# An antibody Fv against NAD kinase

The target is NAD kinase (nadK) from Syntrophomonas wolfei subsp. wolfei: MKIILVNNRFKENTEKKAQEIAGQLSALNVEVIIDNGLDEPYAGTVDFIMVLGGDGTMLRAARRYGQRAIPVLGVNMGTVGFLSNIEINELAEYLPLILREEYSLEARMMLEVAVFQQQSLLTRVFCLNELLLRSNSPRMLSFALEISGQKLEPYRGDGLIVSTTTGSTAYSLSAGGPIADPQLDAFIVTPVASHIINKRPLVVSPEREISLHLLEEREAIIGIDGQIKMDFGAENRVLIKRAPHPLLMVNLKAKPFFTSIDRSLQRQ

The starting Fv: VH: QVQLVESGGGVVQPGRSLRLSCTASGFTFSSYGVHWVRQAPGKGLEWVAAISYEGSNKYYAESVKGRFTISRDNSKNILFLQMDSLRLEDTAVYYCAKDRIYWSKSFYGMDVWGQGTLVTFSS VL: DIQMTQSPSSVSASVGDRVTITCRASQGIKSWLAWYQQKPGKAPKLLIYAASSLQSGVPSRFSGSGSGSDFTLTISSLQPEDFATYYCQQDNYRPLTFGGGTKVEHK

Predicted starting complex, target first:
Amino acid sequence: MKIILVNNRFKENTEKKAQEIAGQLSALNVEVIIDNGLDEPYAGTVDFIMVLGGDGTMLRAARRYGQRAIPVLGVNMGTVGFLSNIEINELAEYLPLILREEYSLEARMMLEVAVFQQQSLLTRVFCLNELLLRSNSPRMLSFALEISGQKLEPYRGDGLIVSTTTGSTAYSLSAGGPIADPQLDAFIVTPVASHIINKRPLVVSPEREISLHLLEEREAIIGIDGQIKMDFGAENRVLIKRAPHPLLMVNLKAKPFFTSIDRSLQRQ
Amino acid sequence: QVQLVESGGGVVQPGRSLRLSCTASGFTFSSYGVHWVRQAPGKGLEWVAAISYEGSNKYYAESVKGRFTISRDNSKNILFLQMDSLRLEDTAVYYCAKDRIYWSKSFYGMDVWGQGTLVTFSS
Amino acid sequence: DIQMTQSPSSVSASVGDRVTITCRASQGIKSWLAWYQQKPGKAPKLLIYAASSLQSGVPSRFSGSGSGSDFTLTISSLQPEDFATYYCQQDNYRPLTFGGGTKVEHK
């Protein structure tokens, strides 16, 4: 059995704990690859991914490995989040079940985001939470949103979020979007800090194609999962689709979504 | 340089057929929707037809629906207008025009135009 | 089909004048309106798209305004090269439709 162990090198106790866990797994004849974010993603065949940390570390793991159809377990190391299943102090209890593959999987929709400059593909990324388009200056953006080739009234304001249902509790929520059950597949389209009269969040079929472009020359930014940032201008266009493969999240311990919402909202 | 050049206009008899061509250069033709627009002598502009960048969506003015067929060959950078059952009211200069936004299933304005090709009728 | 009504059909004006042209859609077209300029014997030229967005290379004396059904093209100070015919066009609905045109002529 081969496992990737994902951690965040900038959190002191996660790196040390990752080495401890790697040692424990090696003692059980499990081959361990540590991914601390410094190197390219491991390209070889693996059976399981274990993420040590909070939602941010899970987002990076999803972007790196989510299209590979590998089970991914979130292990919480302190801060309550939406994407962990078990706590670090419970790992020893659940480790036998992991090794025997006695767990269920929950599919979480991901976005496929393609960013173009004129006709050239600049980048294609897959993300778990959201794409953000926002102004990078004091001036408002004026931009067009298409859904399956149908253009809506032009948007004016600070920006727009296109999120998954998993991302509905992230930036989309702060911008006024609805909380969605992450077991639903949908896009949630939420205007950002808008003085736009009558613009409401939209819930959109995952079968739709979404595109964005600026109607006027302005300095803007595309953000991905709050962790990747790129400049966006009048020569750019974004195309958003449902990713070909969902993130396969491991369930070892029952964790009701609505209980997790309550705890996470109390942190705010 | 972004350019569109129409050809295939001429003098025809009513009821006959004619095929117009528009050759594109200086841009990635297959990334943009394209239009036919006509203008009768001394009259205003009339939109005739449009086709999406990949060629799957085709749209027509009611005055030409069922008689005209728009198509494109993205490998050769050519737009076509097949005009069947021609009528005297089809007398016009025919322009092709590029839509301004790439990879869109909608239209956002015609930013580059050809110089047109004239279609007229013999008596 | 969306009917686009331009007024006036012609305007006599002098260099330096402020010229205003209106365009009315038969039903709401949001802000999806374009303005074109055409000089005799030449192809049309895009001036304004999305009601108020200035096409690259178009002088800032041209401006567009309006939304819904009522739209305006303004030339703040007419120049000799601005004597031409102006067309509005909606691109919210298919088929796309032009207005009847407004000819701006030298007084």

All structures and binding effects here are predicted, and none is measured. Numbering runs sequentially along each chain, with no antibody scheme. Binder residues are marked VH or VL, and unmarked residues belong to the target.

The site is a surface of strands and adjoining loops. In CDR-H3, VH Tyr102 and VH Trp103 lie across Phe116, Gln118, Gln119 and Arg237, while VH Ser104 and VH Tyr108 hydrogen-bond to Glu146. VL Trp32 rests against Lys151, Leu152, Pro154 and Leu215, VL Asp91 forms a salt bridge with Lys151, and CDR-L2 meets Leu215.

## The Phe116 and Leu215 patches

Trial 1 makes VH G33Y and VH W103Y, and predicted binding is probably weaker. VH position 33 has no lasting target contact with either residue. VH Tyr103 keeps Gln119 but loses the tryptophan's packing on Phe116 and its backbone hydrogen bond to Arg237. These losses may outweigh a new salt bridge from VH Lys105 to Glu209. The starting Fv remains the working design.

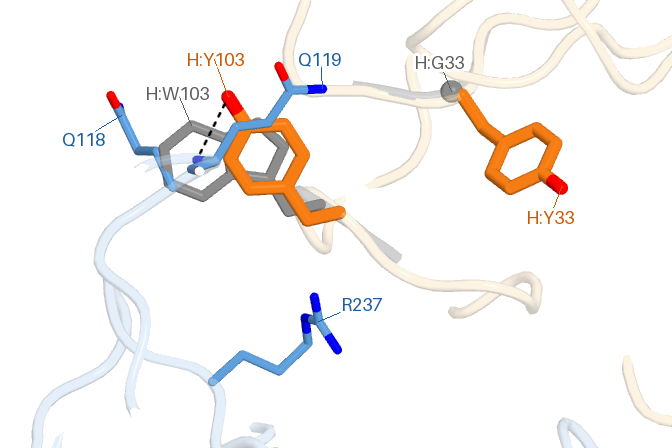
VH W103Y and VH G33Y with Gln118, Gln119 and Arg237, the old binder laid onto the new pose, with old side chains gray, new ones orange and target residues blue. The close-ups each come from a single predicted structure, whose polar contacts are dashed; only those that persist from model to model count as bonds in the text.

Trial 2 pairs VL I29V with VL S53H and is predicted to bind far better. VL position 29 makes no steady contact before or after. VL Ser53 hydrogen-bonds to the Leu215 backbone, whereas histidine bonds to Ser142 and lies against Leu215 and Glu216. The heavy chain also gains contacts with Gln119 and Arg237. The ring's broader coverage may help, though neither mutation is tested alone. Both enter the working design.

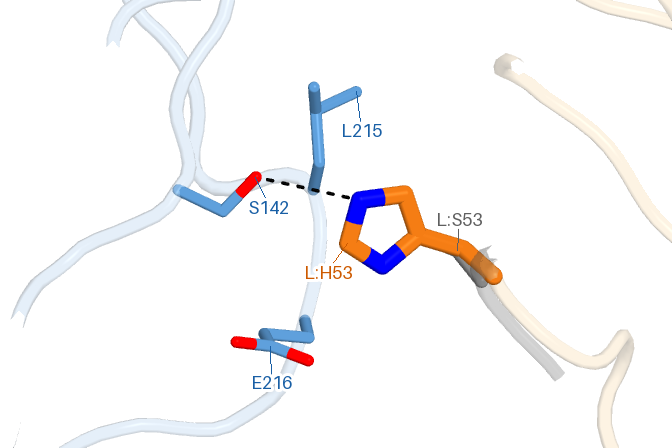
VL S53H beside Ser142, Leu215 and Glu216.

## The aromatic residues of CDR-H3 and CDR-L1

With VH Y102L, VL W32Q and VL H53R, trial 3 has far weaker predicted binding. No reliable pose emerges, so only the old contacts are informative. VH Tyr102 packs against Gln118, Gln119 and Arg237 and bonds to the Gln118 backbone. VL Trp32 spans Ala144, Lys151, Pro154 and Leu215, and VL His53 covers Leu215 and Glu216. Removing these rings together plausibly strips away too much packing surface. The mutations are dropped.

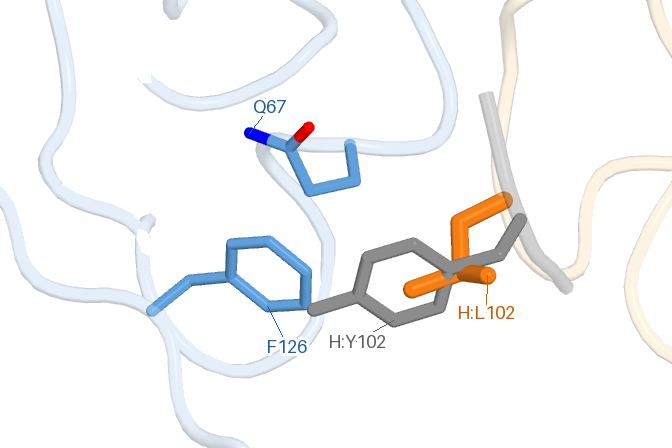
VH Y102L with Gln67 and Phe126, the old binder overlaid on the new pose.

Trial 4 combines VH W103H, VH S104E and VL W32D and is far inferior by the score. Again the Fv cannot be placed with confidence. Glutamate replaces a serine that bonds to Glu146, which could set like charges together, and aspartate cannot supply the broad face of VL Trp32. The smaller VH His103 may also cover Phe116 less well. Their effects cannot be separated, and none is kept.

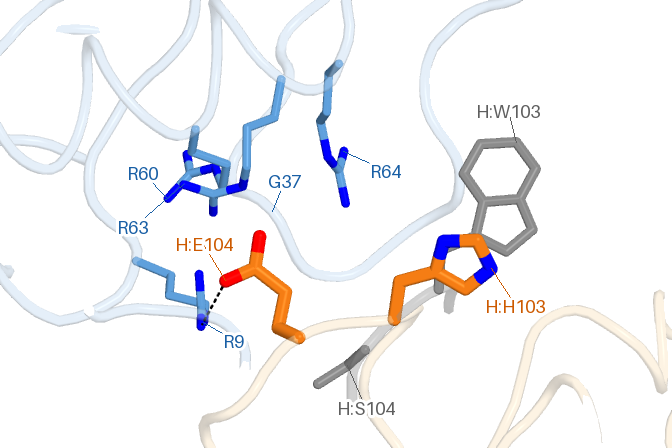
VH S104E and VH W103H with Arg9, Arg60, Arg63 and Arg64, the old binder overlaid on the new pose.

Trial 5 makes VH W103F, VL V29I and VL H53S, and predicted binding is slightly stronger. Like tryptophan, VH Phe103 sits against Phe116 and Gln119. Its neighbor VH Tyr102 gains packing on Phe116 and a bond to the Arg237 backbone, perhaps because the smaller ring leaves room. VL Ser53 returns to the Leu215 backbone, and VL Ile29 has no steady contact.

All three mutations carry forward. Because the light chain is back to its starting sequence, VH W103F alone accounts for the working design's predicted advantage over the start.

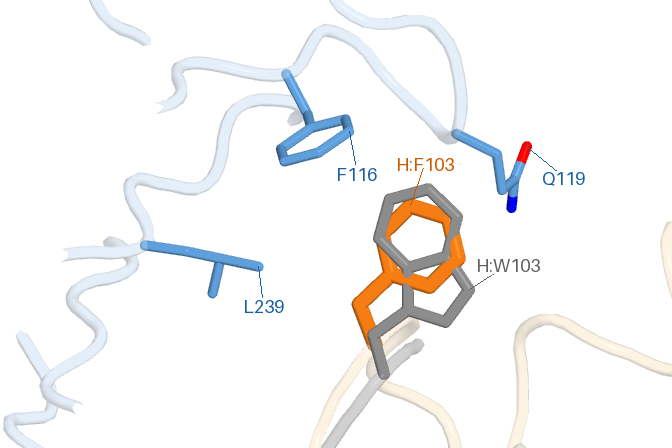
VH W103F beside Phe116, Gln119 and Leu239.

## The heavy-chain loops and CDR-L2

Trial 6, VH S31N with VH F103Y, is predicted to bind far worse. VH Asn31 hydrogen-bonds to Gln119, which the serine only grazes. VH Tyr103 retains the phenylalanine's packing and adds contact with Arg237. However, VH Tyr102 loses its bond to the Gln118 backbone and VH Ser106 leaves Glu146. The loop may sit less well, but the contacts do not explain so large a drop. Neither mutation is kept.

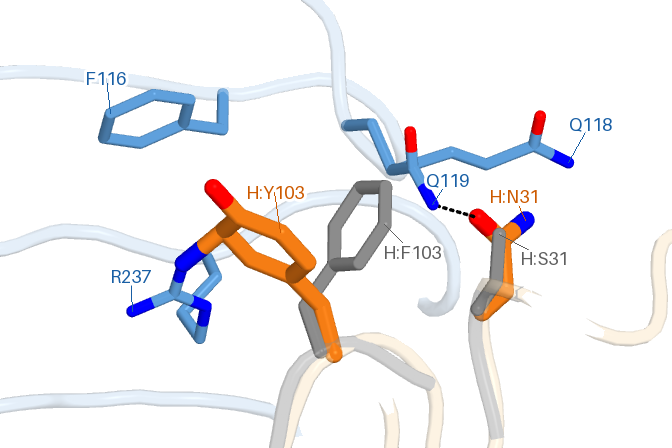
VH F103Y and VH S31N with Phe116, Gln118, Gln119 and Arg237, the old binder overlaid on the new pose.

In trial 7, VL S53N leaves predicted binding about the same. Asparagine bonds to the Leu215 backbone just as serine does, which suggests that these small polar side chains do the same job. The working design keeps serine.

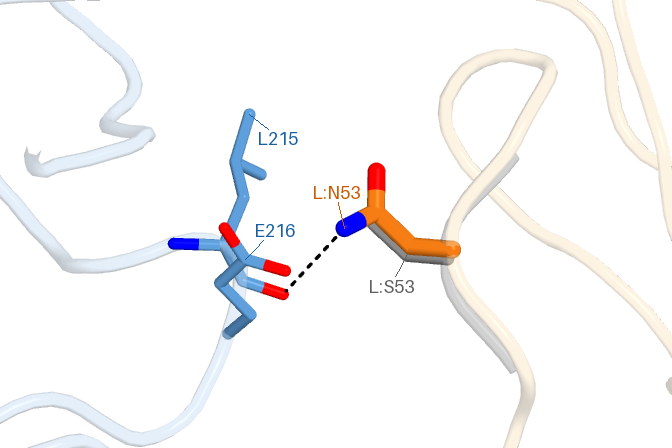
VL S53N beside Leu215 and Glu216.

Trial 8 introduces VH S52Y and VH F103Y and is inferior by the score. VH position 52 engages the target in neither form. VH Tyr103 keeps the packing on Phe116 and Gln119 and adds a hydrogen bond to the Gln119 backbone, while VL Arg94 loses its bond to the Gly149 backbone. A hydroxyl gives up water to enter an interface, so its new bond need not be a net gain. The working design stands.

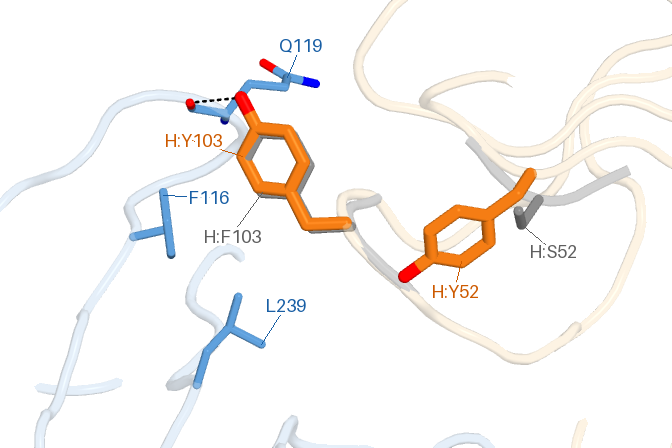
VH F103Y and VH S52Y with Phe116, Gln119 and Leu239.

For trial 9, VH F103Y and VH S104D give far weaker predicted binding. The tyrosine again reaches the Gln119 backbone. VH Asp104 forms a salt bridge with Arg237, but it replaces serine's hydrogen bond to Glu146 with a nearby negative charge. VH Ser106 also loses contact with Glu146 and Gly149. Repulsion is a likely contributor, although the tyrosine may share the cost. Both are discarded.

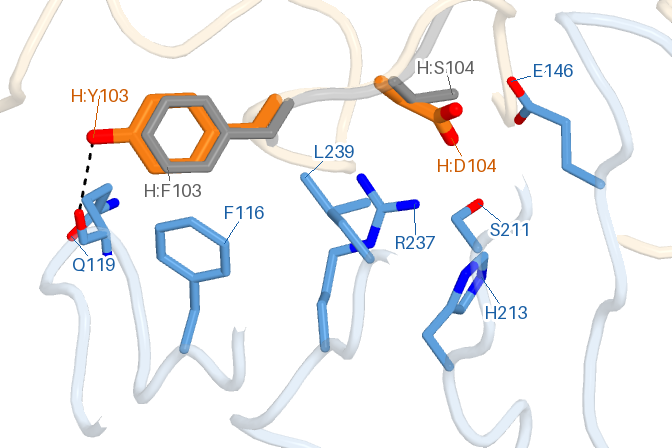
VH F103Y and VH S104D with Phe116, Gln119, Glu146, His213 and Arg237.

Trial 10 makes VL S53F and is predicted to bind better. Phenylalanine gives up serine's bond to the Leu215 backbone and lies against Ser142, Leu215 and Glu216, the residues that histidine reaches in trial 2. With no other mutation involved, covering this patch appears to be worth more than the hydrogen bond. VL Phe53 joins the working design.

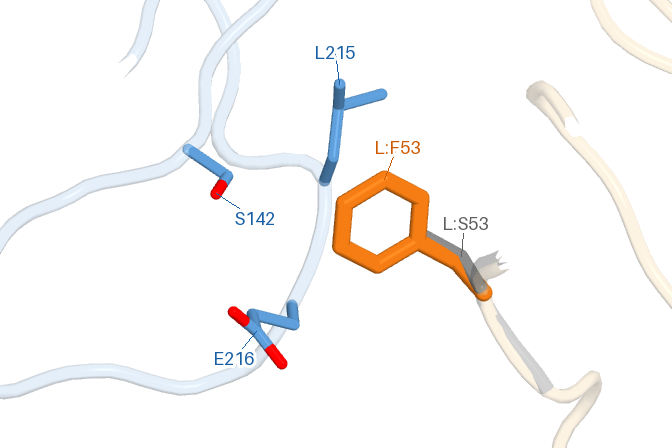
VL S53F beside Ser142, Leu215 and Glu216.

Trial 11 combines VH E54S, VH F103Y and VL F53S and is probably inferior by the score. VH position 54 has no stable contact either way, and VH Tyr103 adds its bond to the Gln119 backbone. VL Ser53 trades ring packing for the Leu215 backbone bond, reversing trial 10, which could by itself explain a decline. Nothing carries forward.

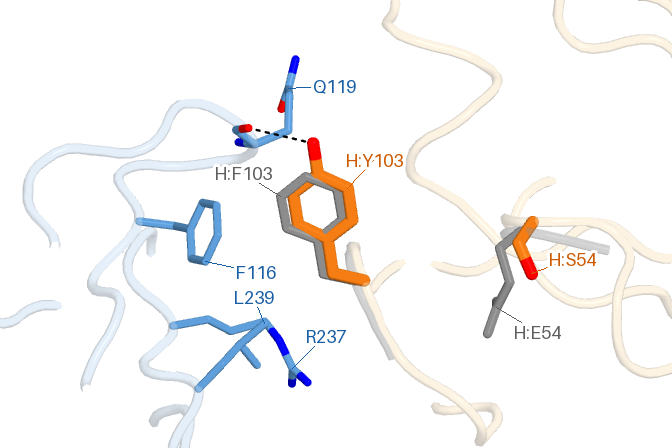
VH F103Y and VH E54S with Phe116, Gln119, Arg237 and Leu239.

With VH G33W, VH F103Y and VL F53S, trial 12 is predicted to bind far worse. VH Tyr103 shifts from Phe116 toward Gln118, VH Tyr32 loses Gln119, and VL Ser53 bonds to Arg156 and Glu216 in place of the ring's packing. VH Trp33, like the glycine, makes no steady contact. Trial 1 also combines a bulky residue there with VH Tyr103 leaving Phe116, so the bulk may displace CDR-H3. The working design is unchanged.

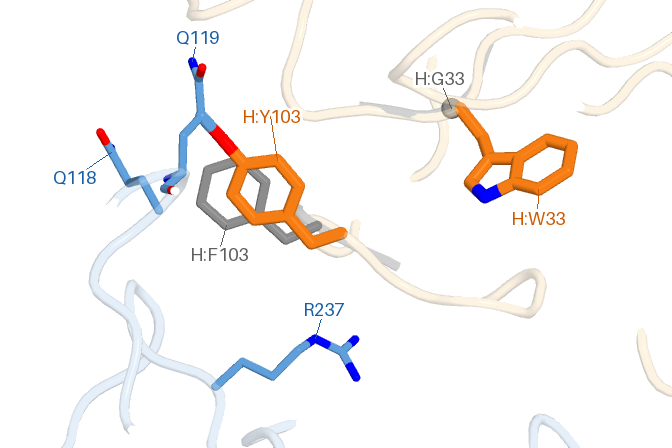
VH F103Y and VH G33W with Gln118, Gln119 and Arg237, the old binder overlaid on the new pose.

## In and around the aromatic contacts

Trial 13 makes VL A34N and VL L54R, and predicted binding is essentially unchanged. Neither position holds a target contact before or after. Nearby, VL Trp32 gains packing on Leu152 and VL Ser52 bonds to Arg156, while VL Ala50 leaves Leu215 and VH Ser106 leaves Glu146. These shifts may cancel out. The mutations are not adopted.

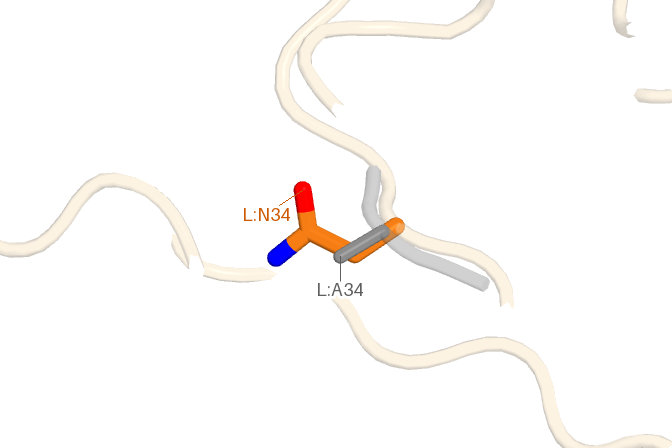
VL A34N, with no target residue near enough to draw.

In trial 14, VH F103H and VL F53S give weaker predicted binding. Histidine preserves the packing on Phe116 and Gln119 and the backbone bond to Arg237. VL Ser53 again exchanges the ring's packing for a bond to the Leu215 backbone. That reversal may be enough to explain the result, so histidine's own effect is unresolved. Neither mutation is kept.

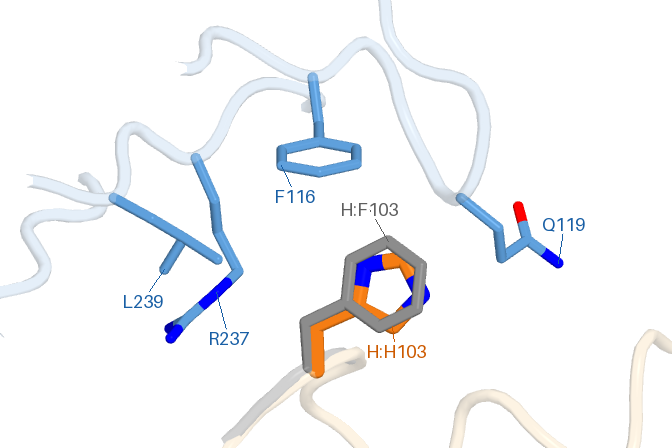
VH F103H beside Phe116, Gln119, Arg237 and Leu239.

## The whole interface

The best design comes from trial 10. It differs from the start by VH W103F and VL S53F, has a confidently modelled interface, and is predicted to bind far better.

Its sequence: VH: QVQLVESGGGVVQPGRSLRLSCTASGFTFSSYGVHWVRQAPGKGLEWVAAISYEGSNKYYAESVKGRFTISRDNSKNILFLQMDSLRLEDTAVYYCAKDRIYFSKSFYGMDVWGQGTLVTFSS VL: DIQMTQSPSSVSASVGDRVTITCRASQGIKSWLAWYQQKPGKAPKLLIYAASFLQSGVPSRFSGSGSGSDFTLTISSLQPEDFATYYCQQDNYRPLTFGGGTKVEHK

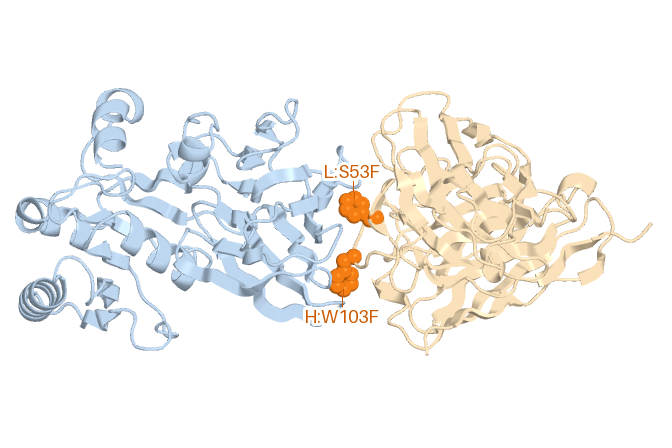
The final complex, with the target pale blue, the binder pale orange and the side chains changed by VH W103F and VL S53F as orange spheres.

The predictions favor aromatic packing from both chains. VH Tyr102 and VH Phe103 cover the Phe116 and Gln119 patch, with the tyrosine also bonding to the target backbone. Phenylalanine is preferred to tryptophan at VH position 103. At VL position 53, phenylalanine against Ser142, Leu215 and Glu216 is preferred to a small polar side chain. VL Trp32 covers the surface around Pro154. Both it and VH Tyr102 look worth preserving, although they are only replaced alongside other mutations.

Around these rings, the favored design offers neutral hydroxyls to Glu146 through VH Ser104 and VH Tyr108, and pairs VL Asp91 with Lys151 and VH Lys105 with Glu209.

The predictions disfavor designs with an acid at VH position 104, a bulky residue at VH position 33, or tyrosine at VH position 103, even when that tyrosine adds a hydrogen bond. Each of these cautions rests on combined mutations, so they are less certain than the predicted gains from the two phenylalanines.